Mutating a minibinder against thioredoxin H1

The target was thioredoxin H1 from Cannabaceae.

Target sequence: MLINKNKLILKFLYYLKLCVRVSNKDKKKTKKDYLHVINCDTIEIWNKQFQKANESKSLMIINFTASWCGPCRRINPFYRELAKKFPNVIFLEVDVDELMSVAEDWTVEAMPTFLFLKEGNIVDKMVGSREEELHHIIQSNISTSAEPSSSSHII

Starting binder sequence: MAVFASPDDDEIIFQVVKGLKEKIDIEKVEKFIKRYSKSNMELIKKYLKEFEKKDEGEFESDGLRIRVFKKGNKRRIAIGIKKELIN

Co-folded model of the target and the binder:
């Protein structure tokens, strides 16, 4: 039952290898407007955050998004508000046009997609722009690692 | 070539992203779209072929919207299909 850990470790090592070889892209970052959401514009940033999440016990959320995605644009402000509300949760954002290889490696086929990770394991996944569901999944995964069942509407 | 779906309130937008010289795998796109809708695949396939080598273009009719544009070294074809046609 620990198959997910092995797959995540292999993906982590794969991204480390890519990061070492592909550091030739010019990147610009102005992240102060998103103090609580980390935009992964490069493989290097993605790899760094993935390593941090694997080393911490914090919940990490990956929002796969794109500028051409209407539902993404509508939920992204709510995602940023959640990031302020849950400072101990790592909120990442991956633009599939900038990091298509990451989206493909994680089999992202619909937008938006939210992956939820703890200690390198995928503990949940949401496809779509449902604000209440996104909030509930976060709450379920903060207070316990046991079950994402109905116990966590409390802030 | 990658295909993404973006479900919305009353439509689903599919994005086909490919390299400029890459041919569209029409069977892959058709199979992907059929998981969400059984709308007019004949028309969609027609415009996938027509827009494959175009830097820009658009078509709109009866709840179907198709656009192509170029960004950098990639071409994108966006296919919007209204959801209300479930029958």
């Amino acid at each position: 039952m620990l198959i997910n850990k092995n797959k995540l470790i292999l993906k982590f090592l794969y991204y480390l290898k890519l990061c070492v070889r592909v550091s030739n892209k010019d990147k610009k970052k102005t992240k102060k407007d998103y103090l609580h959401v980390i935009n992964c514009d490069t493989i290097e940033i993605w790899n760094k955050q993935f390593q941090k999440a694997n080393e911490s016990k914090s919940l990490m959320i990956i929002n796969f998004t794109a500028s051409w995605c209407g539902p993404c644009r509508r939920i992204n402000p709510f995602y940023r508000e959640l990031a302020k509300k849950f400072p101990n949760v790592i909120f990442l954002e991956v633009d599939v046009d900038e990091l298509m290889s990451v989206a493909e490696d994680w089999t992202v086929e619909a937008m938006p997609t939210f992956l939820f990770l703890k200690e390198g394991n995928i503990v949940d996944k949401m496809v779509g722009s449902r604000e209440e569901e996104l909030h509930h999944i976060i709450q379920s995964n903060i207070s316990t690692s046991a079950e994402p069942s109905s116990s966590s509407h409390i802030i | 070539m990658a295909v993404f779906a973006s479900p919305d309130d009353d439509e689903i937008i599919f994005q086909v992203v490919k390299g400029l010289k890459e041919k569209i795998d029409i069977e892959k796109v058709e199979k992907f779209i059929k998981r969400y809708s059984k709308s007019n695949m004949e028309l969609i396939k027609k415009y996938l072929k027509e827009f494959e080598k175009k830097d820009e273009g658009e078509f709109e009719s009866d709840g179907l919207r198709i656009r192509v544009f170029k960004k950098g070294n990639k071409r994108r074809i966006a296919i919007g299909i209204k959801k209300e046609l479930i029958n």

None of these binders was made or assayed, so every structure and every effect on binding is a prediction.

1. The first candidate combined F4W and A5V in the binder's first strand. F4 had rested against target W68, V96, V108, E109 and M111, while the backbone of A5 had hydrogen-bonded to that of target E109 and M111. Modeling suggested that, with these mutations, the binder lost affinity for the target. The complex could not be placed reliably, and the starting sequence remained the working design. Tryptophan may have been too large for the phenylalanine's site, or valine may have crowded the paired backbones.

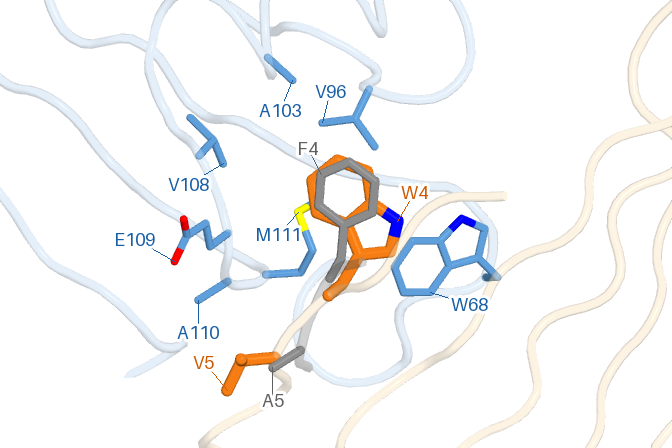
Binder mutations F4W and A5V near target W68, V96, V108, E109 and M111, with old side chains in gray, new ones in orange and target residues in blue. Here and below, any dashes link polar atoms that lie close in one sampled model; a bond that most other predictions lack is treated as absent in the text.

2. Next came S6Y, D8N, V17L and K74E. Binder S6 had grazed target W68, C69, P71 and M111, and D8 had formed a salt bridge with target R74. Binder V17 had leaned on target M100, which the binder's K74 only brushed. The prediction was that the set weakened binding, and no dependable arrangement emerged. Added bulk at position 6 and the loss of charge at position 8 were both plausible causes.

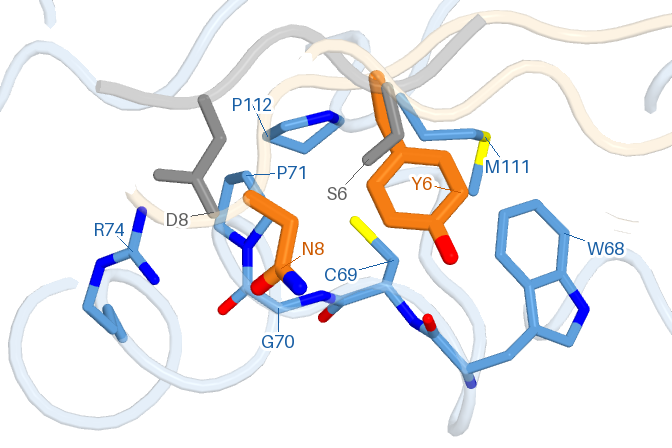
S6Y and D8N, overlaid on the earlier design's pose, near target W68, C69, P71, R74 and M111.

3. This candidate carried S6A, V17P, R76Y and A78D. Binder S6 had lain at the edge of target W68 and C69, V17 against target M100, and R76 against target W68; A78 had no steady partner. The computed effect was to lower affinity sharply, with the binder's position left uncertain. Proline lacks the amide hydrogen used in strand pairing, so V17P may have disturbed the binder's sheet, although none of the four mutations could be judged alone.

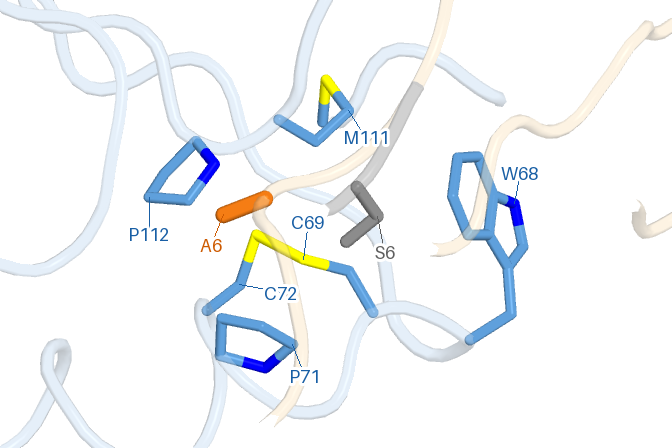
S6A, overlaid on the earlier design's pose, beside target W68, C69, P71 and M111.

4. A2E, D9F, F32I and Y36W were introduced together. Binder A2 had touched target M100, and F32, in the first helix, had lain against target E109. Neither D9 nor Y36 had made a lasting contact. Modeling suggested that the binder lost much of its affinity, and it gave no trustworthy complex. One possible cause was that a glutamate at position 2 brought negative charge close to target E104.

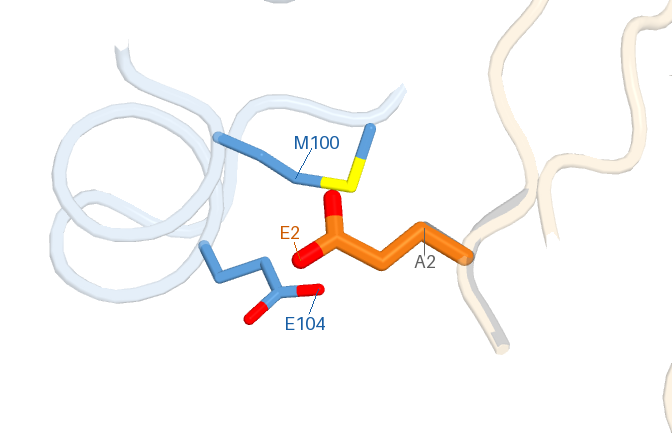
A2E, overlaid on the earlier design's pose, near target M100 and E104.

5. A2Q alone replaced the binder's methyl group beside target M100 with a longer, neutral side chain. It was expected to weaken binding, and the docking was again uncertain. Because glutamine carries no charge, repulsion could not be the whole explanation at this position. The space against the target's helix seemed to suit a small nonpolar residue.

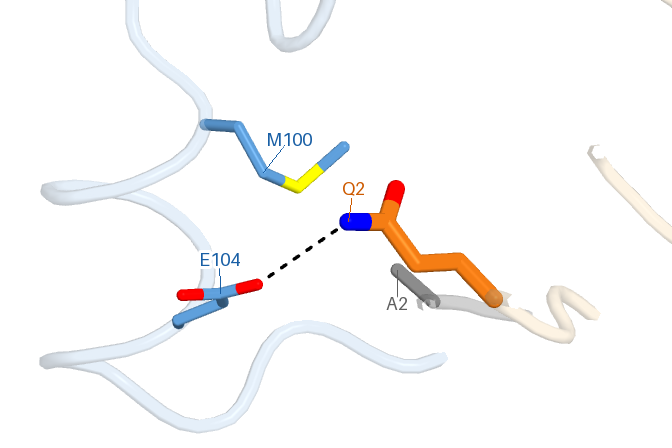
A2Q next to target M100 and E104.

6. S6K changed only the binder serine that had skimmed target W68, C69, P71 and M111. In the models, it lowered affinity steeply and left no well-defined complex. Together with the tyrosine of candidate 2, this suggested that position 6 had little room despite its light contacts. Lysine would also have brought a charge into largely nonpolar surroundings.

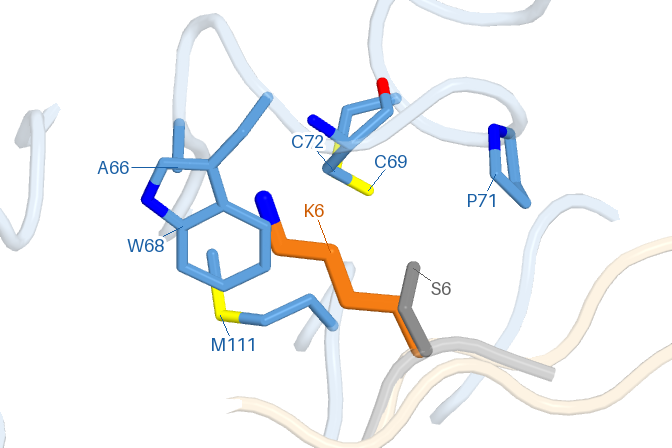
S6K, overlaid on the earlier design's pose, among target W68, C69, P71 and M111.

7. The next set was Q15V, V17F, R35Y and R76H. Binder Q15 and R76 had both lain against target W68, V17 had met target M100, and R35 had formed a salt bridge with target E109. Modeling suggested a large loss of affinity, without a credible placement of the binder. Shortening two side chains around the target's tryptophan may have uncovered its ring, but the other mutations could equally have contributed.

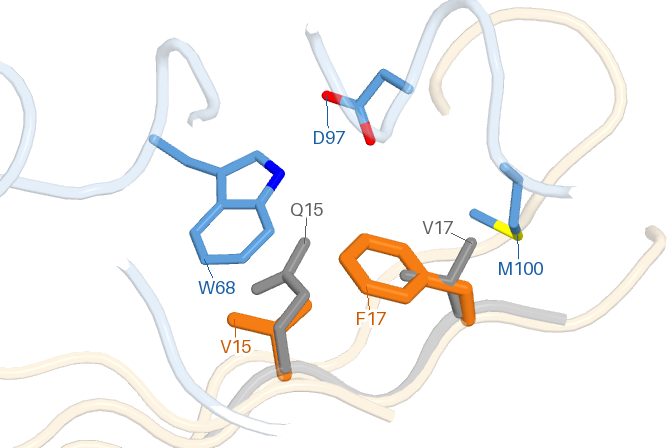
V17F and Q15V, overlaid on the earlier design's pose, near target W68, D97 and M100.

8. D9Y was paired with Q15S. Binder D9, in a loop, had no regular partner, whereas Q15 had reached from the second strand to target W68. The pair was predicted to weaken binding greatly, and the binding mode was unresolved. Serine, like the valine before it, may have been too short to cover the tryptophan, though a cost from D9Y could not be excluded.

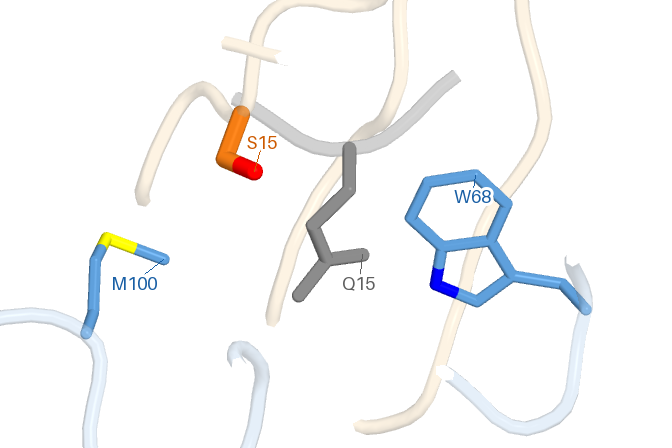
Q15S near target W68 and M100.

9. Q15R, on its own, put a longer, positively charged side chain where the binder's glutamine had met target W68. Its computed effect was to raise affinity, and this candidate became the working design. R15 kept the contact with W68, binder I13 now joined it there, and binder S6 settled against target W68 and C69. Arginine can lay both its aliphatic chain and its flat guanidinium group along an aromatic ring, which may have seated this part of the binder more snugly.

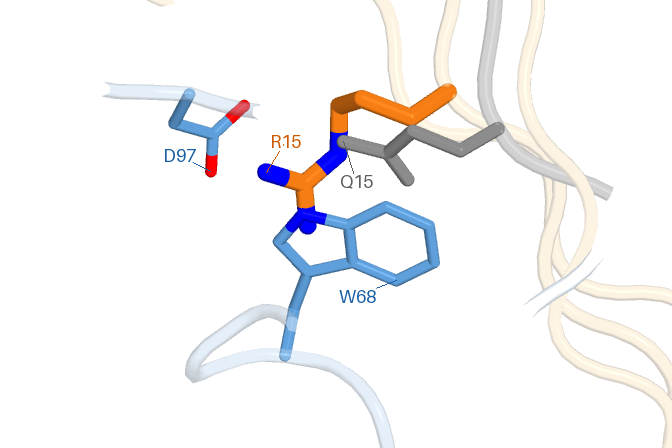
Q15R beside target W68 and D97.

10. D8E and K74E were then applied to the new working design. Binder D8 had rested on target P71 while pairing with target R74, and the binder's K74 had made only glancing contact with target M100. Modeling suggested that the binder lost a great deal of affinity, and its placement became unreliable. Glutamate preserved the charge at position 8, so its extra length may have mattered. Alternatively, K74E, also present in candidate 2, may have been unwelcome near the target's acidic residues.

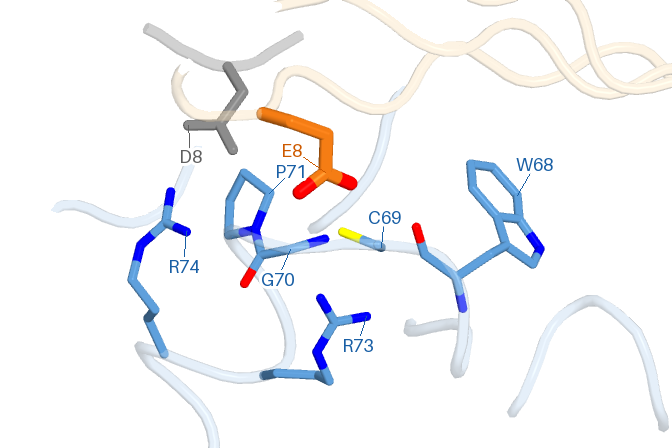
D8E, overlaid on the earlier design's pose, near target G70, P71, R73 and R74.

11. A5S and P7E both fell in the first strand. Binder A5 had made backbone hydrogen bonds with target E109 and M111, and P7 had lightly touched target P71 and M111. The prediction was that the pair strengthened binding, and both mutations were carried forward. S5 kept the backbone bonds, while E7 merely brushed P71. The contacts did not explain the gain; removing proline may have relaxed the strand, but neither mutation was tested separately.

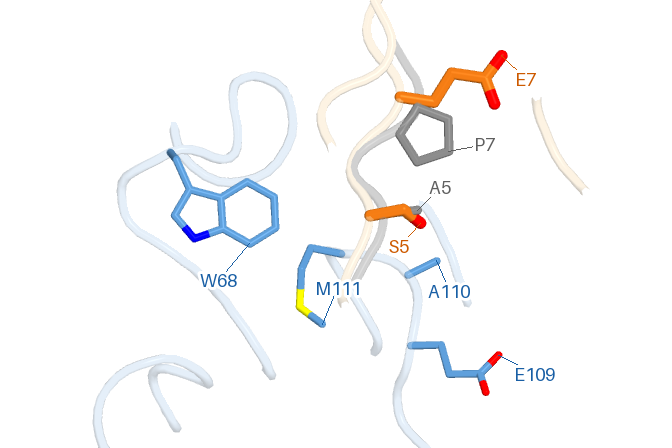
A5S and P7E near target W68, E109, A110 and M111.

12. This candidate combined S6A, R35K, D62N and G80H. Binder S6 had sat against target W68 and C69, and R35 had paired with target E109; D62 and G80 had no steady target contacts. In the models, the set raised affinity, and all four mutations entered the working design. A6 retained both of the serine's contacts. K35, N62 and H80 had no steady partners, and binder F4 lost its contact with target E109. Alanine may have suited the tight, nonpolar site, in which case candidate 3 probably suffered from its other mutations, but the credit could not be assigned. The salt bridge from position 35 appeared dispensable in this setting.

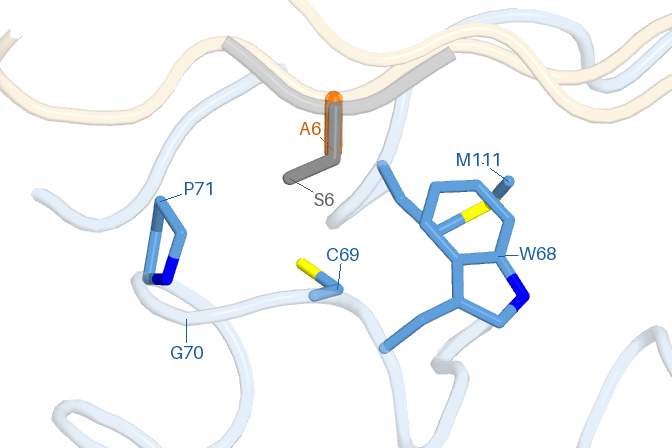
S6A beside target W68, C69, G70, P71 and M111.

13. D9K, R15N, F32L and K74L followed. By now binder D9 had a salt bridge with target R74. Binder R15 had lain on target W68, F32 had met target E109, and K74 had grazed target M100. Modeling suggested that the binder lost affinity, so the set was dropped. K9 made no steady contact, and L32 only skimmed E109. N15 still touched W68, L74 remained marginal at M100, and binder F4 gained a contact with target V108. Reversing the charge that faced target R74 was a likely cost, as was shortening the side chains at positions 15 and 32.

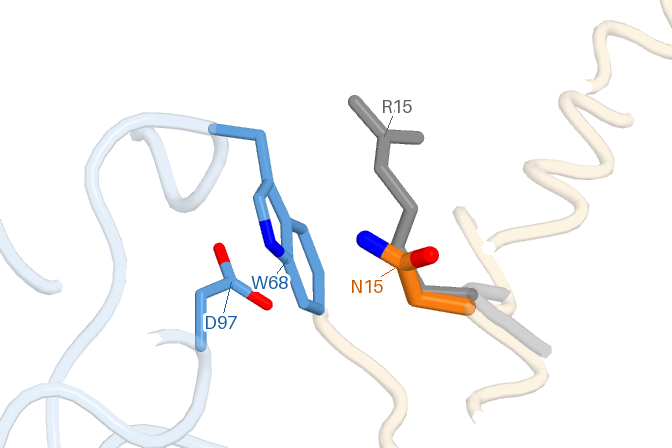
R15N near target W68 and D97.

14. D8W alone replaced the binder aspartate that had touched target P71 and paired with target R74. It was expected to weaken binding severely. W8 lay against target C69 and G70 instead, and the salt bridge was gone. Elsewhere, binder R15 gained a salt bridge with target D97, and binder R76 a hydrogen bond to the backbone of D97. These additions apparently could not make up for the loss, which suggested that position 8 needed a short acidic side chain.

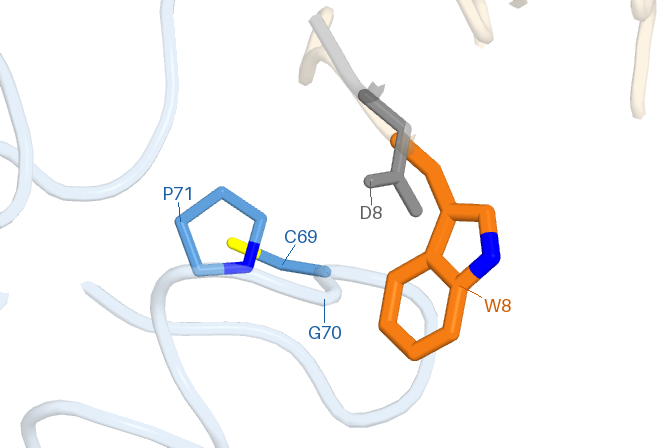
D8W near target C69, G70 and P71, with the old binder overlaid on the new pose.

15. V3I, F4Y, D8N and G63A were made together. Binder V3 had brushed target E109, and F4 had nestled among target W68, V96, M100, A103 and M111. Binder D8 had engaged target P71 and R74, while G63 had no steady partner. The computed effect was to lower affinity, and the working design was unchanged. Y4 kept the phenylalanine's contacts and added target V108 and E109, both of which I3 also grazed. N8 exchanged the salt bridge for hydrogen bonds to the backbone of target W68 and G70, and A63 stayed clear. Binder K71 gained a salt bridge with target E98, and binder R76 a hydrogen bond to the backbone of target D97. The lost ion pair at position 8, or a hydroxyl group in the nonpolar site at position 4, may have outweighed these new contacts.

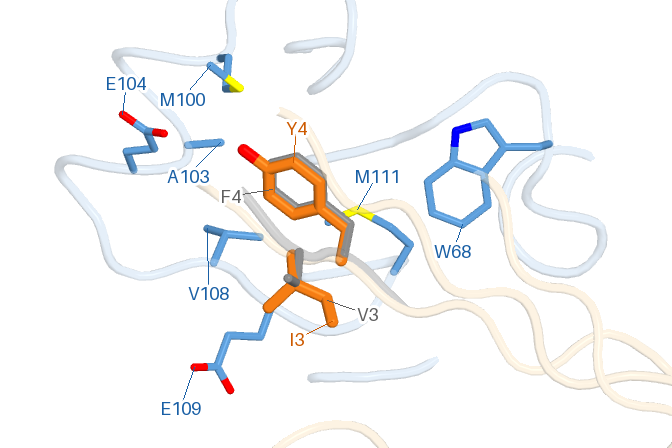
F4Y and V3I near target W68, M100, A103, V108, E109 and M111.

16. The next candidate carried A2S, F4N, S5D and R76H. Binder A2 had touched target M100 and E104, F4 had filled the nonpolar site, and S5 had paired with the backbone of target E109 and M111. Binder R76 had formed a salt bridge with target D97. Modeling suggested a heavy loss of affinity, and the binder adopted a different pose. S2, N4 and D5 had no steady contacts, and H76 scarcely reached D97. Making the first strand more polar, especially by removing its aromatic ring, had probably released its hold on the target.

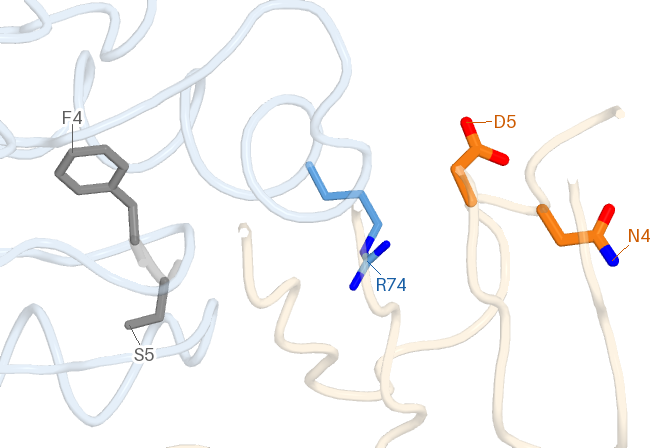
F4N and S5D with target R74, the old binder overlaid on the new pose.

17. K18Y altered a residue of the binder's second strand that had no steady contact with the target. The prediction was that it left binding essentially unchanged, and it was not adopted. Y18 made no steady contact either, which probably accounted for the lack of effect.

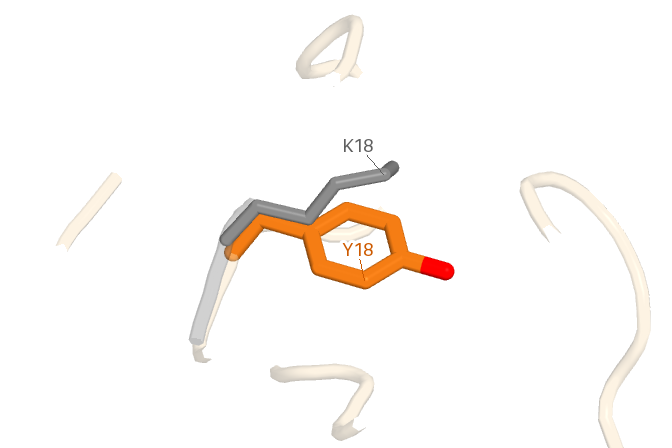
K18Y, with no target residue near enough to be drawn.

The best design overall was candidate 12, which carried A5S, S6A, P7E, Q15R, R35K, D62N and G80H. It was predicted to bind far better than the starting sequence, and its interface was modeled with confidence.

Final binder sequence: MAVFSAEDDDEIIFRVVKGLKEKIDIEKVEKFIKKYSKSNMELIKKYLKEFEKKDEGEFESNGLRIRVFKKGNKRRIAIHIKKELIN

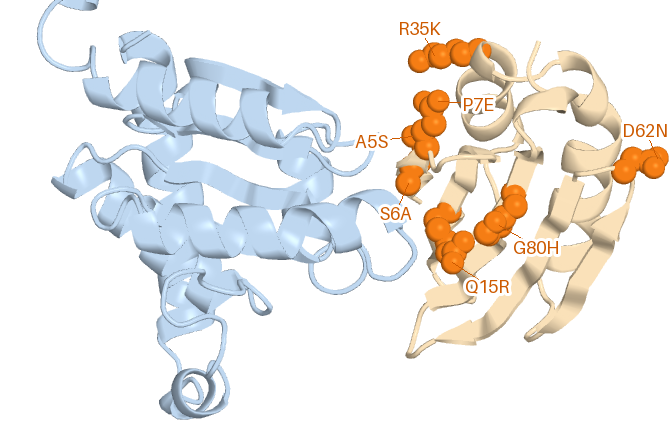
The final complex, with the target in pale blue, the binder in pale orange and the side chains that differ from the start as orange spheres.

Against this target, the predictions favored a binder whose first strand paired, through the backbone of position 5, with target E109 and M111. They favored phenylalanine at binder position 4, among target W68, V96, M100, A103 and M111, and small side chains nearby: alanine at 2 against target M100 and E104, serine or alanine at 5, and alanine or serine at 6 against target W68 and C69. The target's W68 was best covered by arginine at binder position 15, supported by I13. At the margins, binder aspartates 8 and 9 paired with target R74, and binder R76 with target D97. Binder V17 and F32 lay against target M100 and E109, respectively, although neither was varied alone.

The clearest things to avoid, on the evidence of single mutations, were long side chains at binder positions 2 and 6 and a bulky aromatic in place of D8. Combined mutations also argued, less firmly, against replacing F4, shortening position 15, or changing the length or charge of the aspartates facing target R74. New contacts elsewhere did not restore predicted affinity when the salt bridge from D8 was lost.